User: How can a binder cover exposed leucine and phenylalanine side chains while satisfying the polar and charged groups around them? That is the problem at this site on a response regulator from Pseudomonadota.

Target: MNDVTEYCSIKEASQMLGVSPKTVQLWVEKGSLRAWKTAGGHRRVIRESVNALIKARNQRADSNGVSGSARREPGMHVLIVEDEEALRRLYEFNVRQWASAIQVDSAKDGFEALLRIGKTKPDVMITDLSMPGMDGFKMLRRLSELGELGSMLVIVVTSYDSEAIQNLGRLPDGVHVFEKPAPFKSIRQLVMDAMSENRPLSR

Starting nanobody: EVQLVESGGGQVETGGSLRLSCQASGSTSSIQLAAWFRQRPGKEREFVATIEYSDGITTYGSSVKGRFTISRDNAKSTVYLQMNSLKPEDTAVYYCYALYGPDDSWGQGTQVTVSS

Structure prediction before any mutation:
């Protein structure tokens, strides 16, 4: 039952929305996307719900773009939150290759991340969920309580599957989720598309 | 584009050594950084080691530091992982990774099995 006009696969929805399949799965489980299961347990996503999300995202981007960031300095500011030093350095190296003007900062845990977010107001945060001390769930919840999430593109790279994430605590709306190992081509595309939509407009 | 093929995996006893090789082909002159990752049974793929091509700086995951050494041979377009003092928890599929400009590539993986 693959009526292209009514339904699409998780993979097709992922491509249409510009997010990972894991993000699509989370959105189906949260009810942000409508889907049904076949007798074999496969999900068929209702195409209309995908289109509604695209419309809603475009409306939010247009609203942010009208208000504009007060300043669009050359380059964007990316915060990487990762507790393992060697992996943190690899992520920094990778992100710096995307464009010459990217300002990269890093934090080793959620507490340091909150301090840096308060001071530097990054445009993008790439974070793990599983960290010692203040983990990514606690960090994101705190940011949501402080009203900081709406101004920042939040990207989670995690080893947790969608069911584990749902059981451990809900992620705030609008957070993009990718599986480890970090798919840097996909993450770069997401970030660069978002920044493209903001030039000379704001997000 | 860069293609990567790993080799040198196999079975070895606890305390033993293996050397993995990662042969690069294609646009190999554009590689800026190479790395090894591994995926242990039932675990996520995790970082093992990196080498930066410009200055030879290496970094290591905490679980392998002091036991594993990453190196490269430019003439052969090959990156190596020398694994010493192997433990059963080092059993994994090992993947080679290369970064070239804003793009990256992964190898297919090679199995390492450490028996007691």

Reply: It needs a nonpolar patch bordered by polar partners. With each chain numbered sequentially, binder Leu33, Phe37, Phe47 and Leu99 start against a helix bearing target Ala86, Leu87, Leu90 and Phe93, while binder Asp103 pairs with target Arg188. All structures and outcomes here are computed predictions, with no binding measurements behind them.

User: What does G56N/D104E do?

Reply: Predicted binding is essentially unchanged, so the start remains the running best. Binder position 56, in CDR2, has no stable contact as glycine or asparagine. In CDR3, Asp104 only grazes the target, whereas the longer glutamate hydrogen-bonds to the backbone of target Phe184, without evident benefit.

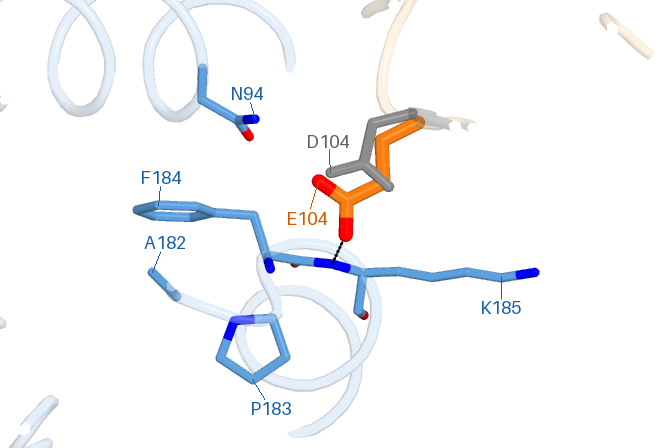
D104E near target Asn94, Phe184 and Lys185, with the old side chain gray, the new one orange and target residues blue. Throughout, dashed lines are the polar contacts of just the one model drawn; some don't hold up in repeat predictions, and the text doesn't count them.

User: What about Y97L/D103S?

Reply: This candidate ranks far lower. The mutations remove two CDR3 contacts, the hydrogen bond from Tyr97 to target Asn94 and the salt bridge from Asp103 to target Arg188. No reliable binding arrangement emerges, and either loss could be responsible.

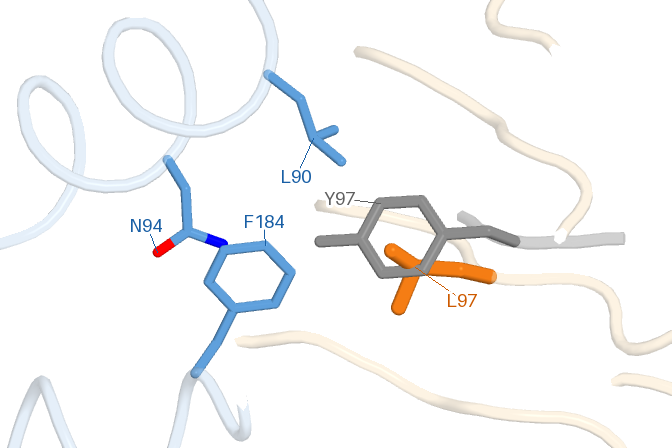
Y97L beside target Leu90, Asn94 and Phe184.

User: And P102W/D103R?

Reply: The predicted effect is negative. Binder Pro102 originally rests against target Arg188 and hydrogen-bonds to it through the backbone. Adding bulk there while reversing the neighbouring charge may crowd and repel that arginine, but the new pose is too uncertain to tell.

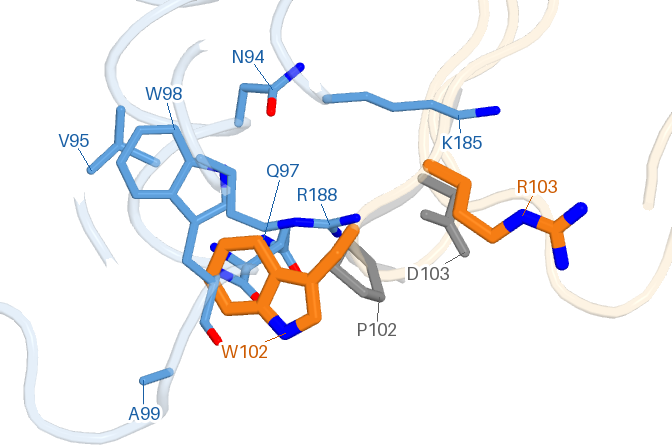
P102W/D103R overlaid on the earlier pose, near target Gln97, Lys185 and Arg188.

User: How does L99E/G101F fare?

Reply: Predicted binding is sharply reduced. In CDR3, Leu99 lies against target Phe93 and Asn94, and Gly101 just brushes target Gln97. Burying a carboxylate or replacing a flexible glycine could each be costly, though there is no dependable pose to inspect.

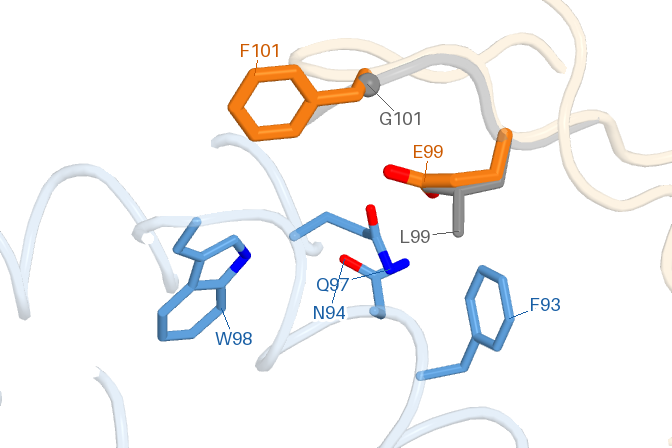
L99E/G101F overlaid on the earlier pose, with target Phe93, Asn94, Gln97 and Trp98.

User: What happens with Q32K?

Reply: The modelled interface improves, making this the running best. Like the glutamine it replaces in CDR1, Lys32 touches target Phe93 and hydrogen-bonds to target Gln97, while binder Leu99 takes over the packing against Gln97. Lysine's hydrocarbon stem and polar tip plausibly suit this mixed surface, although such similar contacts explain little of the gain.

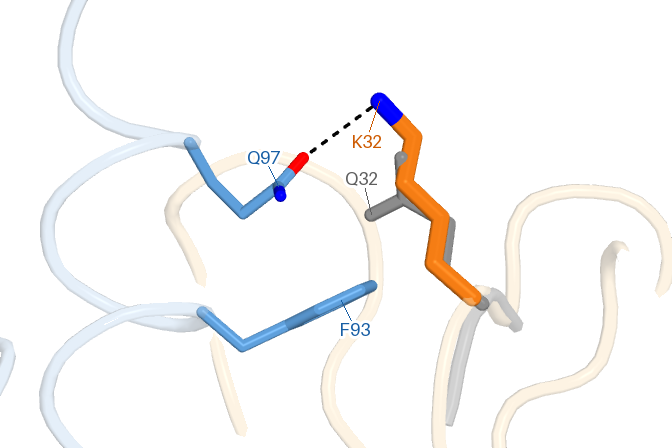
Q32K beside target Phe93 and Gln97.

User: What if D104E alone is added to that?

Reply: Predicted affinity is about the same, and the mutation is not kept. Binder Glu104 touches target Phe184 and bonds to its backbone, where aspartate hardly reaches. The cost of desolvating and ordering a longer side chain may offset that bond.

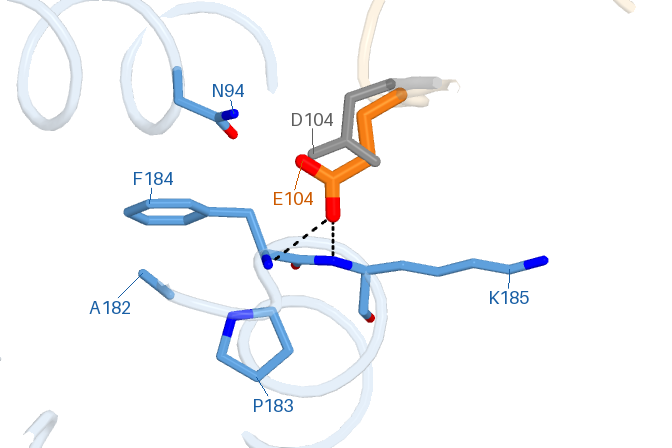
D104E with target Asn94, Pro183, Phe184 and Lys185.

User: How about Y97R/G101V?

Reply: The predicted effect is strongly negative, and the binder cannot be placed with confidence. Its Tyr97, the partner of target Asn94, becomes a cation, while Gly101 gains a branched side chain near target Gln97. Both positions have featured in other poorly ranked pairs, but neither is isolated.

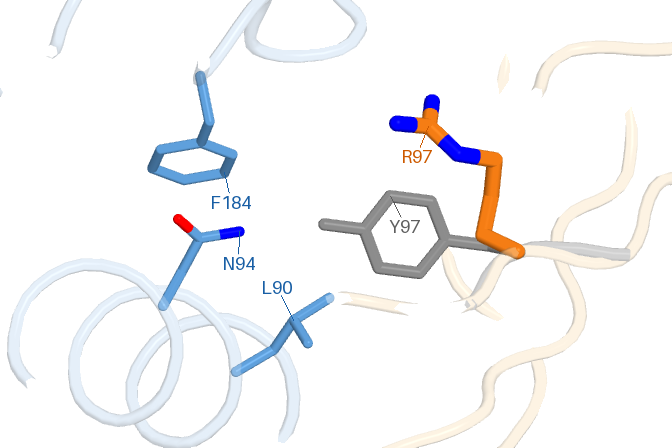
Y97R overlaid on the earlier pose, among target Leu90, Asn94 and Phe184.

User: And G56N by itself?

Reply: Predicted binding is effectively unchanged, so the running best keeps its glycine. Neither residue steadily engages the target, which probably explains the indifference.

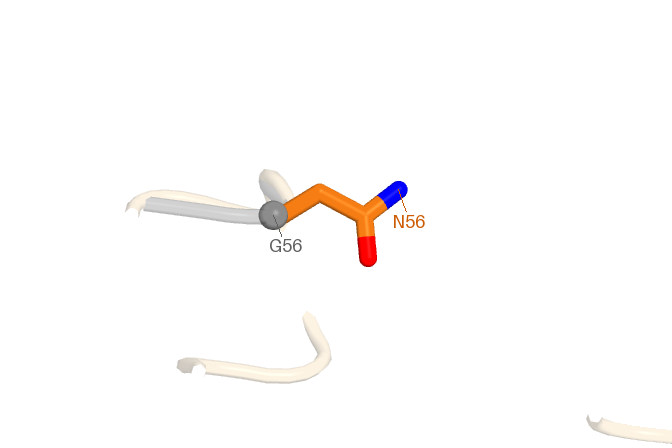
G56N, with no target residue near enough to draw.

User: What does T59R do?

Reply: It ranks higher and joins Q32K in the running best. Thr59, in CDR2, only skims target Ala86 and Arg89, whereas arginine lies against both and forms a salt bridge with target Glu85. The added reach seems to outweigh the like charge of Arg89. Elsewhere, binder Phe47 gains contact with target Leu90 and binder Asp104 makes a backbone hydrogen bond to target Lys185, while binder Glu44 loses its bond to target Ser159.

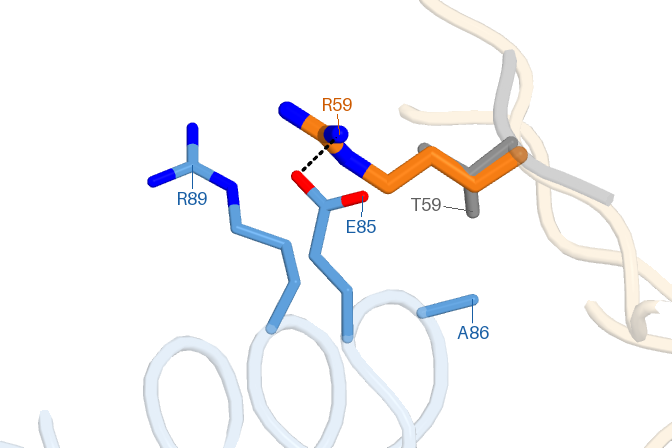
T59R beside target Glu85, Ala86 and Arg89.

User: What comes of P102V/D104E?

Reply: Predicted affinity is higher, and both mutations are carried forward. Binder Val102 gives up proline's backbone bond to target Arg188 but touches both that residue and Gln97. Binder Glu104 bonds to the backbone of target Phe184, replacing the link to Lys185. Binder Glu44 regains its hydrogen bond, while Asp103 loses its salt bridge and Leu99 its contact with target Gln97. Valine is a tempting explanation, since D104E alone is neutral on an earlier background, but the two may cooperate here.

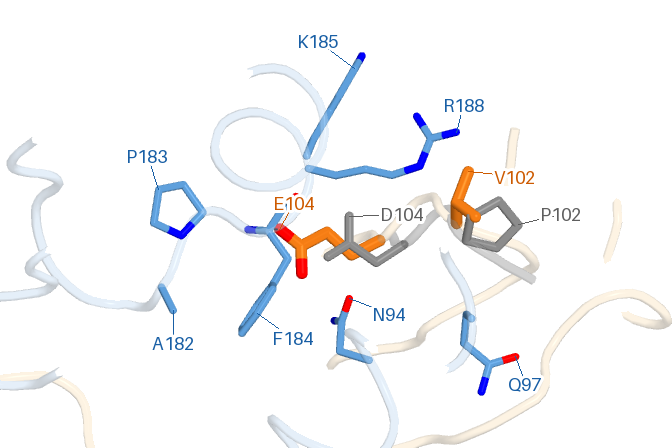
P102V/D104E with target Gln97, Phe184, Lys185 and Arg188.

User: And D55N/R59T?

Reply: The modelled interface deteriorates. Binder position 55 has no stable contact either way, while Thr59 keeps target Ala86 but loses Arg89. A new salt bridge from binder Glu52 to that arginine apparently fails to compensate. This fits the earlier advantage of Arg59, although D55N may contribute.

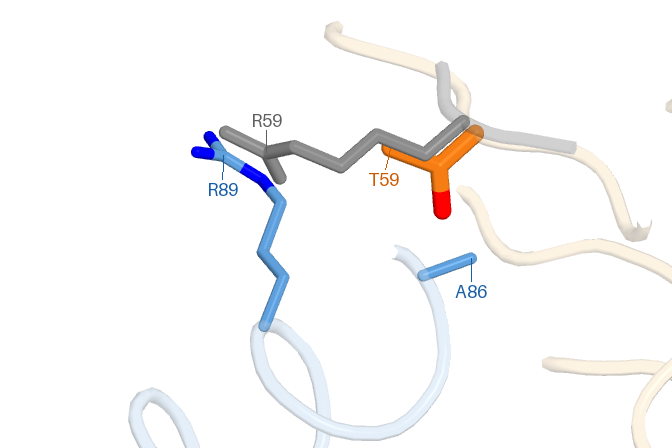
R59T beside target Ala86 and Arg89.

User: What is the effect of L99K?

Reply: Predicted affinity is much lower. Binder Lys99 hydrogen-bonds to target Asn94 and touches Gln97, but leaves Phe93. Binder Val102 also loses target Gln97, and binder Glu104 its bond to target Phe184. A new polar contact seems a poor exchange for leucine's nonpolar cover of an aromatic ring.

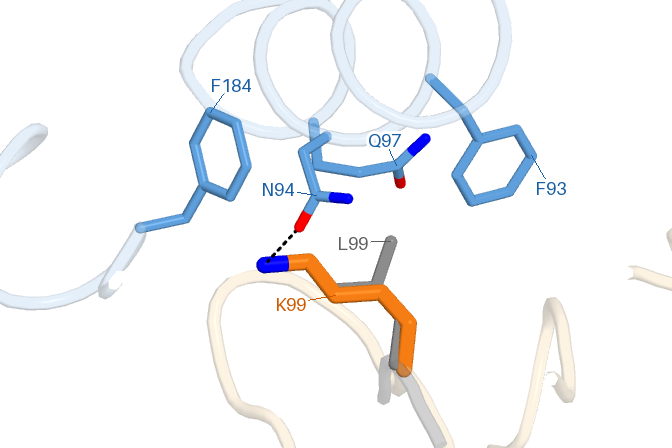
L99K among target Phe93, Asn94, Gln97 and Phe184.

User: How does E104I compare?

Reply: This candidate ranks lower. Isoleucine rests against target Phe184, but its side chain cannot hydrogen-bond to the backbone, suggesting that packing alone is insufficient here. A salt bridge between binder Glu44 and target Lys180 also disappears.

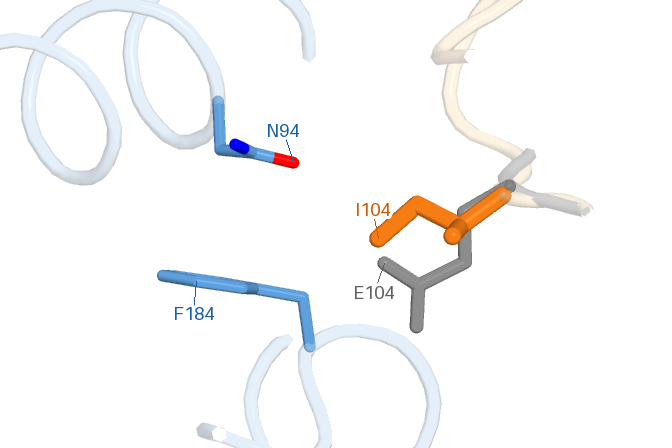
E104I near target Asn94 and Phe184, with the old binder overlaid on the new pose.

User: And E104R?

Reply: Predicted binding is greatly reduced, with no trustworthy pose. Arginine cannot stand in for glutamate as a hydrogen-bond acceptor at the backbone of target Phe184, and nearby target Lys185 may repel it.

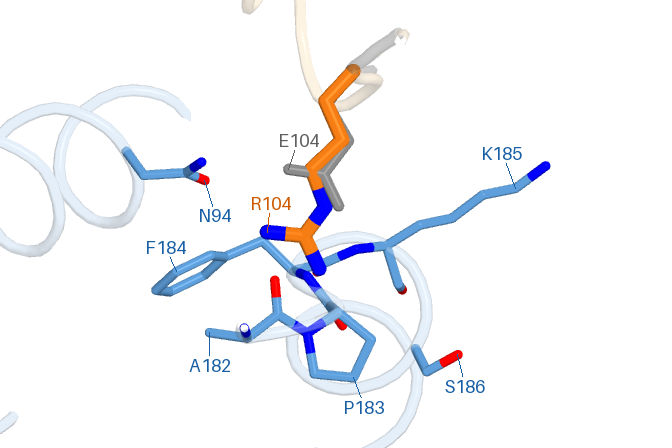
E104R overlaid on the earlier pose, near target Asn94, Phe184 and Lys185.

User: What about V102F/D103Q?

Reply: The predicted effect is negative. Binder Phe102 keeps target Arg188 but loses Gln97, and binder Gln103 lacks even aspartate's faint contact with target Lys185. The ring may fit poorly, or the acidic charge may matter near these basic residues.

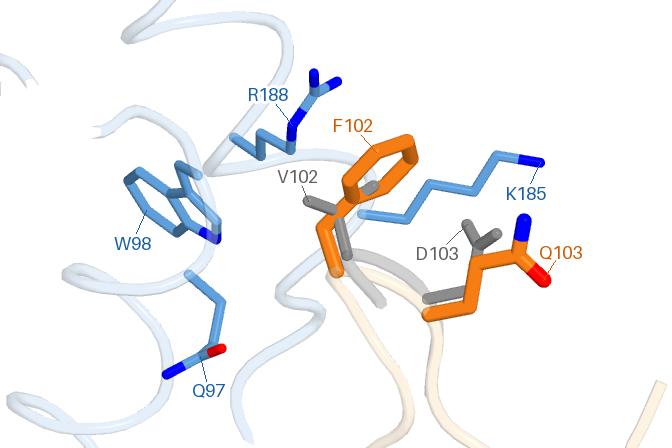
V102F/D103Q with target Gln97, Trp98, Lys185 and Arg188.

User: Which design ranks highest overall?

Reply: The one carrying Q32K/T59R/P102V/D104E, which ranks far higher than the start and has a confidently predicted interface.

Its sequence: EVQLVESGGGQVETGGSLRLSCQASGSTSSIKLAAWFRQRPGKEREFVATIEYSDGITRYGSSVKGRFTISRDNAKSTVYLQMNSLKPEDTAVYYCYALYGVDESWGQGTQVTVSS

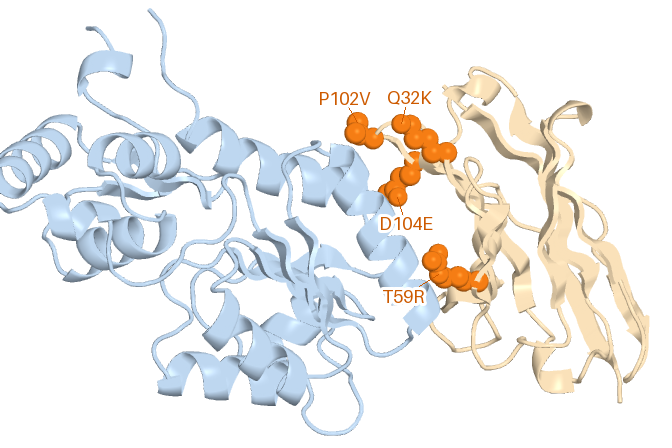
The final complex, with the target pale blue, the binder pale orange and side chains differing from the start as orange spheres.

User: What does this target want from a binder?

Reply: The predictions favor a nonpolar core, with binder Leu33, Phe37, Phe47 and Leu99 covering target Leu87, Leu90 and Phe93. Beside it, binder Tyr97 hydrogen-bonds to target Asn94. From the framework, Arg45 and Trp106 meet target Pro181, and Glu44 engages target Ser159 and Lys180, though no candidate varies these positions.

Around that core, they favor long basic side chains at binder positions 32 and 59, and compact Val102 together with Glu104, an acceptor that reaches the target backbone. They argue against charge at 99 and against isoleucine or especially arginine at 104. Less certainly, because those mutations come in pairs, they disfavor replacing Tyr97, Gly101 or Asp103, or putting an aromatic ring at 102.